# Substitutions in a minibinder against RNA polymerase subunit sigma-24

The target is RNA polymerase subunit sigma-24 from Pseudonocardiaceae.

Target sequence: MDGDIRQRLVYGDHNALAEVYDSHGATVYAVALCVTGDAAVASEITVNAFVRLWDRPLTFDLSQASLQCWLAMTAHRLAVQWLRQNDPAPGERVAAERPVALAALPDLTRQAIELAYFDGRTYQQIAVELGIPAGTAKARLRAGLRELAAAL

Starting binder sequence: MSDEEFNPLNPVRTRTIASIGSDDPELEEKILFKAFFIHEKRINKRKAKALKGADKLSKKDRKKAEKKVGKKIKFNPRELMTILVKLVLED

Predicted starting complex, target first:
Amino acid sequence: MDGDIRQRLVYGDHNALAEVYDSHGATVYAVALCVTGDAAVASEITVNAFVRLWDRPLTFDLSQASLQCWLAMTAHRLAVQWLRQNDPAPGERVAAERPVALAALPDLTRQAIELAYFDGRTYQQIAVELGIPAGTAKARLRAGLRELAAAL
Amino acid sequence: MSDEEFNPLNPVRTRTIASIGSDDPELEEKILFKAFFIHEKRINKRKAKALKGADKLSKKDRKKAEKKVGKKIKFNPRELMTILVKLVLED
């Protein structure tokens, strides 16, 4: 159970960490890989997520989230931070296929969706990059999401 | 549509949404957490359905069945993306 594992981690039980890795490591890696598109980066993020679990005081608030959910969110957070800090040129890190529905969007809407949802940009960064007002960037993102959701 | 089954170990096939494009990190975390929570609940529901009747097995055989199901029913980036898009649009 998550409570028992948490207590064992608090007491420094390395076997508890190994058990958590065996149970959740693949999910943590999959989240990091799907966000970054980079296997080496995903491996580093996976290690860092488990280091944070090891170092964090587990009395914090695991009552609101399962251990798996907490780890998945940690991996996602680290992956987005990596995208934003490393600011790879559009397409440099993209090896993954984009959904076909993306190609059907108008060019400006598709560009906004790709920058925000697949490359981690805020709408302020999108506005600067595309040379448009921030409110326009937000509106294009929401319009694109509606079209994408209909295609899904 | 895609004719190929999602494979989380092949990142060339599918990526998931990295960000909702918000400058409000607390809102972004809240929406993302909700998406992961919903996805986890769906996965657990599928696992429970796949393990229907497993309570009649020995503990050893039940553990084996749970491990096999856990390898088959796991994190799905496309489903996460779908959940996340719907949550963002509701906001």

All structures and binding changes here are predicted and scored by computer, not measured in the laboratory.

## 1. Val12→Ile and Glu40→Gln

Together, Val12→Ile and Glu40→Gln are predicted to be deleterious relative to the starting binder, our first template. The pose shifts, and position 12 exchanges a backbone hydrogen bond with target Glu97 for packing against target Pro99 and Tyr117. Gln40 loses the hydrogen bond to target Ser66 and forms no replacement. That may contribute, but the two effects cannot be separated. Neither substitution is kept.

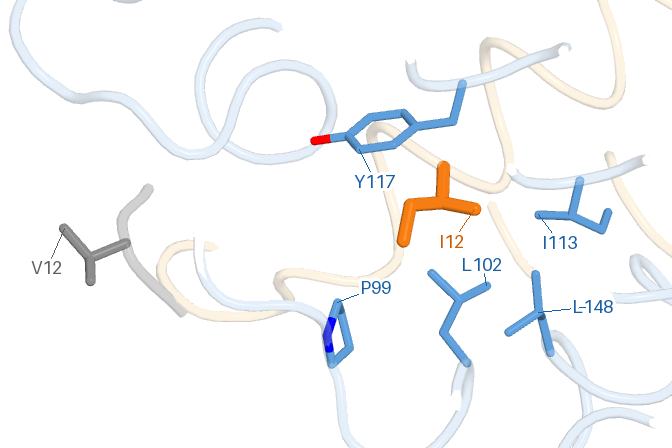
Val12→Ile near target Pro99 and Tyr117, with the old binder overlaid on the new pose (old side chain gray, new orange, target residues blue). The close-ups each come from a single predicted structure, whose polar contacts are dashed; the text follows the consensus of the predictions, so the two can differ.

## 2. Glu29→Asp and Asp91→Val

Predicted affinity is essentially unchanged by Glu29→Asp with Asp91→Val. The shorter Asp29 still forms a salt bridge with target Arg77, while position 91 only grazes target Arg142 in either form. The template stays.

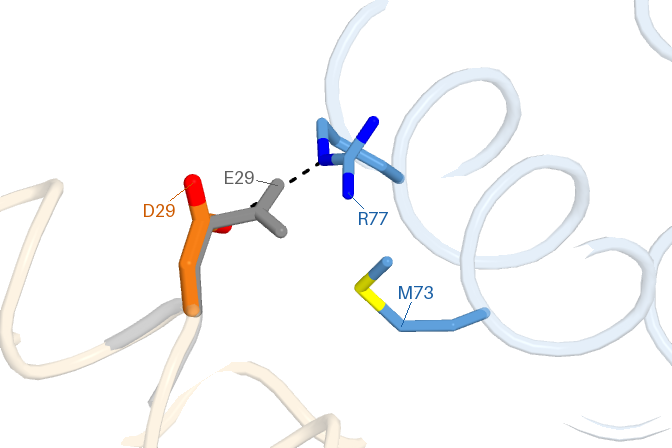
Glu29→Asp beside target Met73 and Arg77.

## 3. Asp23→Glu

Asp23→Glu is expected to reduce affinity sharply. In the template, this loop aspartate hydrogen-bonds to target Thr122 and rests against Tyr123 and Gln124. The variant cannot be placed reliably, so its contacts are unknown. Since the charge is conserved, the extra methylene may spoil a close polar fit. Asp23 remains.

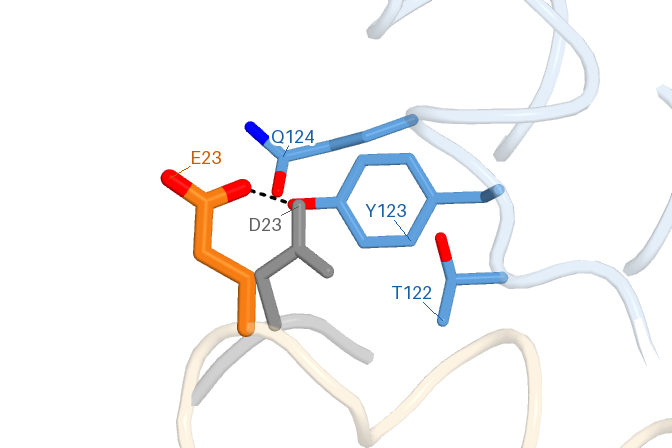
Asp23→Glu with target Thr122, Tyr123 and Gln124.

## 4. Arg15→Asn and Thr82→Val

The combination of Arg15→Asn and Thr82→Val is inferior by the score. Arg15 hydrogen-bonds to the target backbone at Cys34, Val35 and Phe118, whereas the shorter Asn15 finds no lasting partner. The binder adopts another pose, with Val82 against target Leu145, Leu148, Ala149 and Leu152. Losing arginine's reach may outweigh this new packing, and both substitutions are dropped.

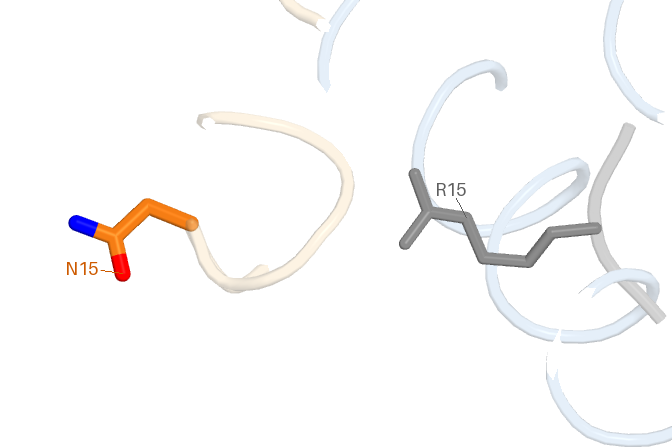
Arg15→Asn, with the old binder overlaid on the new pose and no target residue near enough to draw.

## 5. Val12→Met and Gly21→Tyr

Pairing Val12→Met with Gly21→Tyr, both in the first helix, is predicted to be beneficial. The pose shifts, and Met12 reaches a hydrophobic cluster of target Pro99, Leu102, Ile113, Tyr117 and Leu148. Backbone hydrogen bonds to target Glu97 and Tyr123 disappear, and Tyr21 merely brushes target Arg142. Either substitution, or the repositioning they bring, could account for the gain. This variant becomes the template.

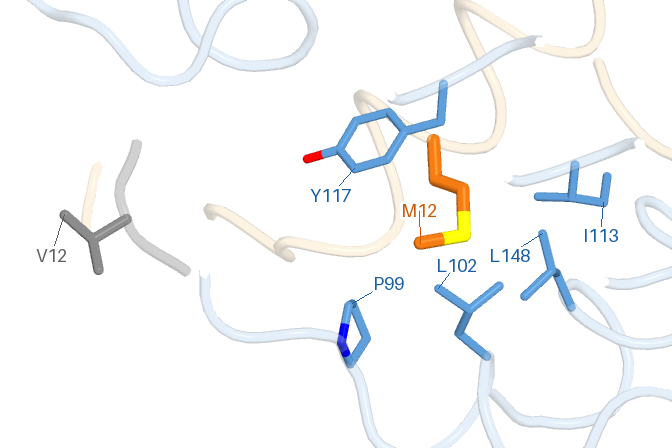
Val12→Met among target Leu102, Ile113 and Tyr117, with the old binder overlaid on the new pose.

## 6. Arg15→Pro

With Arg15→Pro, predicted affinity is lower. Pro15 still touches target Tyr117 but loses arginine's hydrogen bond to that residue's backbone and its contact with target Leu83. Binder Thr16 and Ile17 also lose contacts, perhaps because proline, lacking an amide hydrogen, disturbs the helix. The template keeps Arg15.

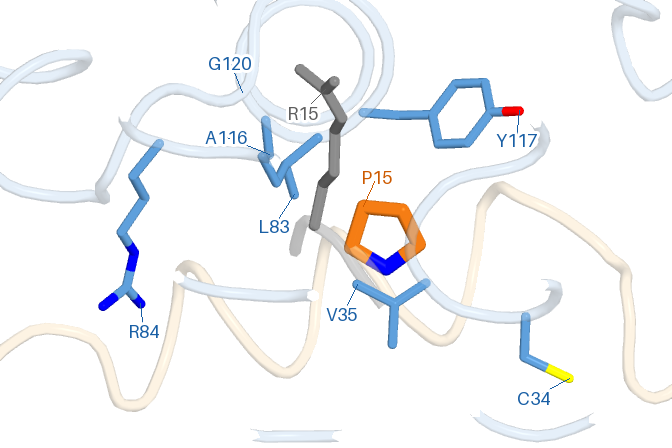
Arg15→Pro near target Leu83 and Tyr117.

## 7. Arg13→Leu

Arg13→Leu is expected to enhance affinity. Arg13 lies against target Leu145 and Leu152; leucine preserves both contacts and adds Leu148. A nonpolar side chain probably suits this leucine patch better than a charged one. Elsewhere, binder Leu9 gains packing and binder Arg78 hydrogen-bonds to the backbone of target Leu152. Leu13 is carried forward.

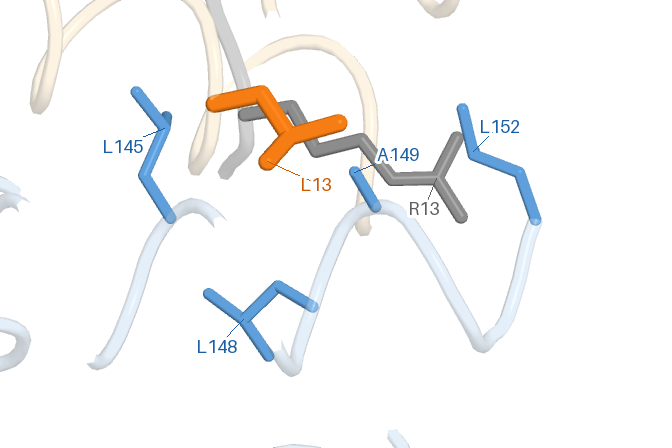
Arg13→Leu facing target Leu145, Leu148 and Leu152.

## 8. Leu32→Ile and Leu80→Tyr

A variant carrying Leu32→Ile and Leu80→Tyr is superior by the score. Position 32 touches target His76 before and after. Leu80, in the fourth helix, has no stable target contact, but Tyr80 both leans on His76 and hydrogen-bonds to it. Tyrosine's ring and hydroxyl offer a plausible explanation, although this step does not isolate them. Both substitutions enter the template.

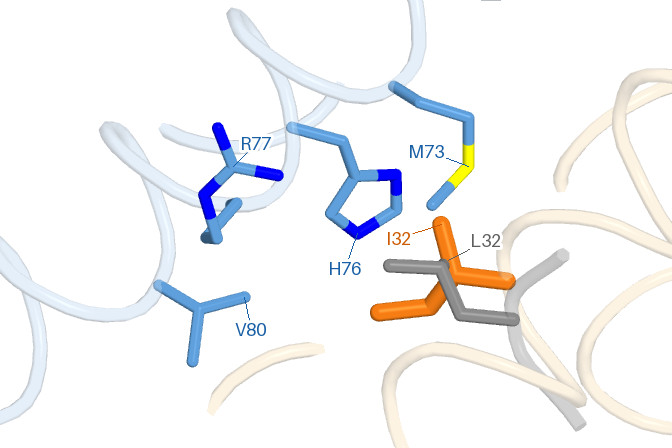
Leu32→Ile beside target Met73 and His76.

## 9. Glu29→Asp and Glu40→Asp

Shortening two acids in the second helix, Glu29→Asp and Glu40→Asp, is predicted to be neutral. Asp29 maintains the salt bridge to target Arg77. Asp40 loses the hydrogen bond to target Ser66 but retains one to Gln68, which may suffice. The template keeps both glutamates.

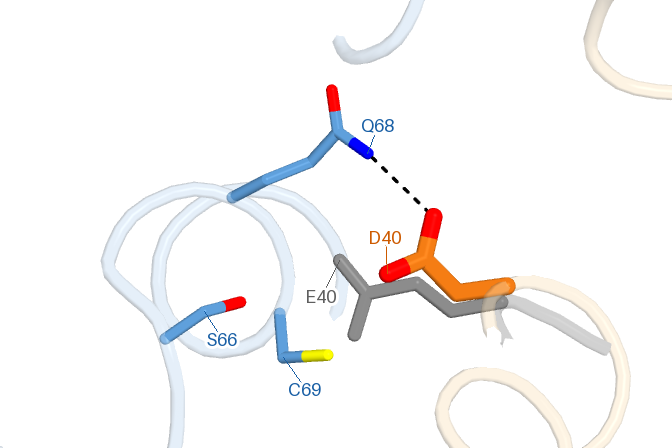
Glu40→Asp near target Ser66 and Gln68.

## 10. Ser22→Asn and Arg78→Trp

Ser22→Asn with Arg78→Trp leaves predicted affinity about the same. Loop position 22 stays against target Thr122. Trp78 still contacts target Leu152 but lacks arginine's hydrogen bond to its backbone, suggesting that this bond is dispensable. Neither substitution is adopted.

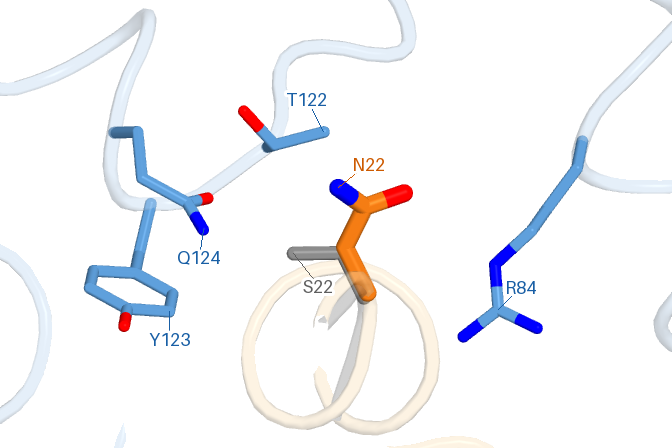
Ser22→Asn beside target Thr122 and Tyr123.

## 11. Asn10→His and Ala18→Thr

By the score, Asn10→His plus Ala18→Thr is comparable to the template. His10 settles against target Cys34, and Thr18 adds contact with target Val80. However, position 18 loses its backbone hydrogen bond to target Arg84, and binder Glu40 its bond to target Gln68. Gains and losses may cancel, and the template stands.

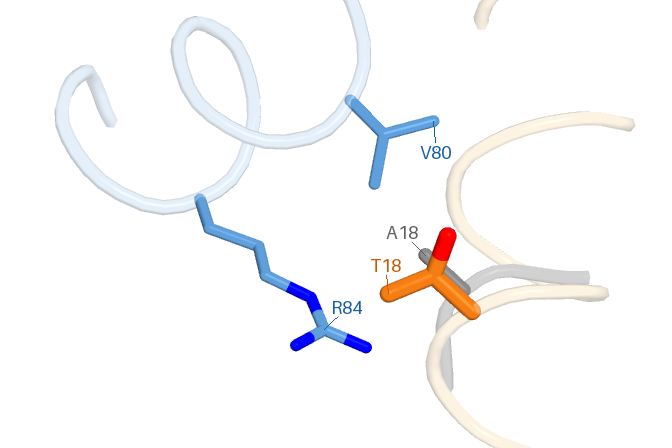
Ala18→Thr with target Val80 and Arg84.

## 12. Phe33→Leu

Phe33→Leu is expected to have little effect on affinity. Both side chains cover target Ala65, Cys69 and Met73, so this surface appears to accept hydrophobic bulk with or without an aromatic ring. Phe33 is retained.

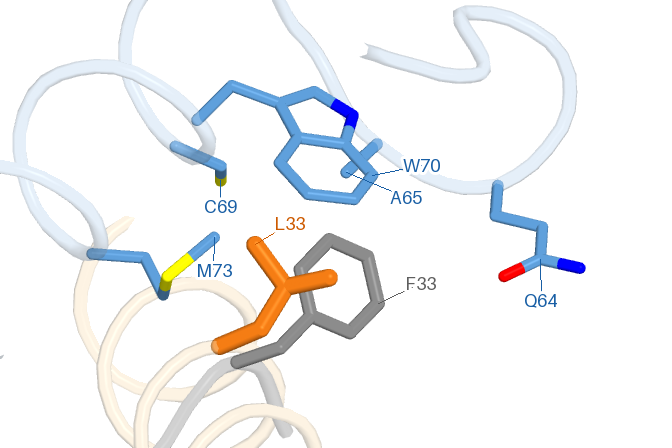
Phe33→Leu against target Ala65, Cys69 and Met73.

## 13. Thr14→Asn

Predicted affinity is higher with Thr14→Asn. Asn14 keeps the contact with target Val35 and loses that with Leu83. Meanwhile, binder Pro11 gains target Thr36, and binder Phe75 trades target Cys34 for Thr27. These small rearrangements do not clearly explain the result. Asn14 joins the template.

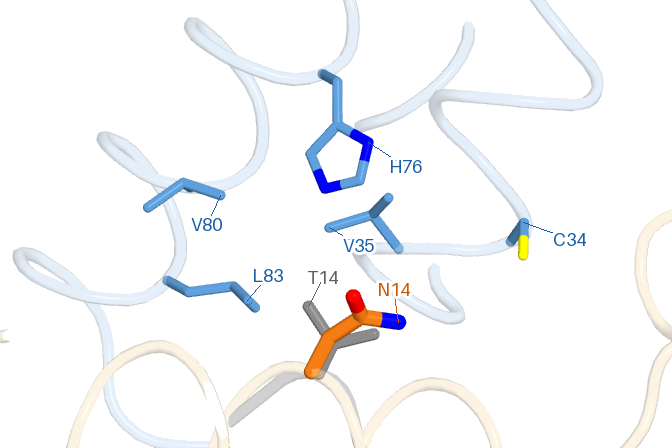
Thr14→Asn near target Val35 and Leu83.

## 14. Leu13→Trp and Pro77→Leu

Introducing Leu13→Trp and Pro77→Leu is expected to reduce affinity. Trp13 touches target Leu145 and Leu148 but no longer Leu152, while Leu77 extends its position's contacts from target Cys34 to Ala30 and Val31. Binder Glu4 and Phe6 gain contacts as binder Leu9 and Asn10 lose some. The bulky indole may displace this N-terminal segment, though Leu77 could also be responsible. Both substitutions are discarded.

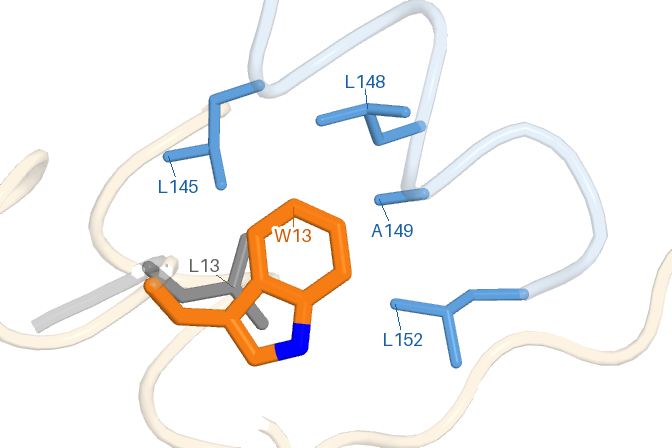
Leu13→Trp facing target Leu145, Leu148 and Leu152.

## 15. Met12→Val

The reversion Met12→Val is predicted to be neutral. Valine keeps contact with target Tyr117 but gives up Leu102, Ile113 and Leu148. Methionine's broader packing thus seems unnecessary in this template, a caution against crediting it alone for step 5. Met12 stays.

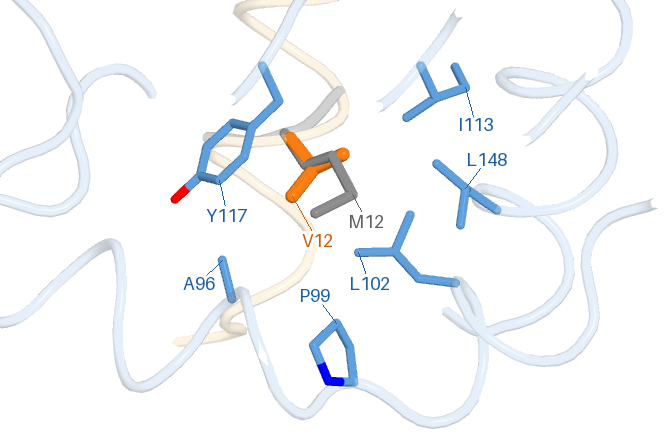
Met12→Val among target Leu102, Ile113, Tyr117 and Leu148.

## The final design and what the target favors

The best design is the template from step 13, which is far superior to the start by the score and has a confidently predicted interface. It carries Val12→Met, Arg13→Leu, Thr14→Asn, Gly21→Tyr, Leu32→Ile and Leu80→Tyr.

Final binder sequence: MSDEEFNPLNPMLNRTIASIYSDDPELEEKIIFKAFFIHEKRINKRKAKALKGADKLSKKDRKKAEKKVGKKIKFNPREYMTILVKLVLED

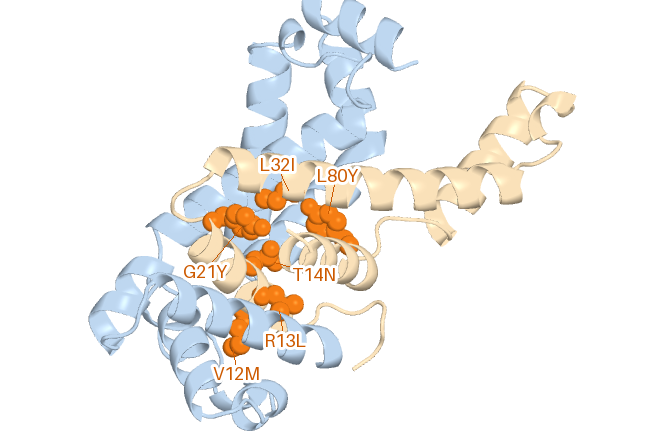
The final complex, with the target pale blue, the binder pale orange and side chains that differ from the start as orange spheres.

The predictions favor a medium-sized hydrophobic side chain at binder position 13, facing target Leu145, Leu148 and Leu152, followed by asparagine at 14 and a long, hydrogen-bonding arginine at 15. They strongly prefer aspartate to glutamate at 23, beside target Tyr123 and Gln124. Binder Tyr80 and Ile32 are favored as a pair around target His76. Binder Met12 and Tyr21 are also favored together, although valine later serves about as well at 12.

The second helix is more tolerant. Either acid fits at 29, opposite target Arg77, and at 40, near target Gln68, while phenylalanine or leucine at 33 covers target Cys69 and Met73.

Beyond lengthening Asp23, the predictions argue against proline at 15. They also disfavor Ile12 with Gln40, Asn15 with Val82, and Trp13 with Leu77, each assessed only as a pair.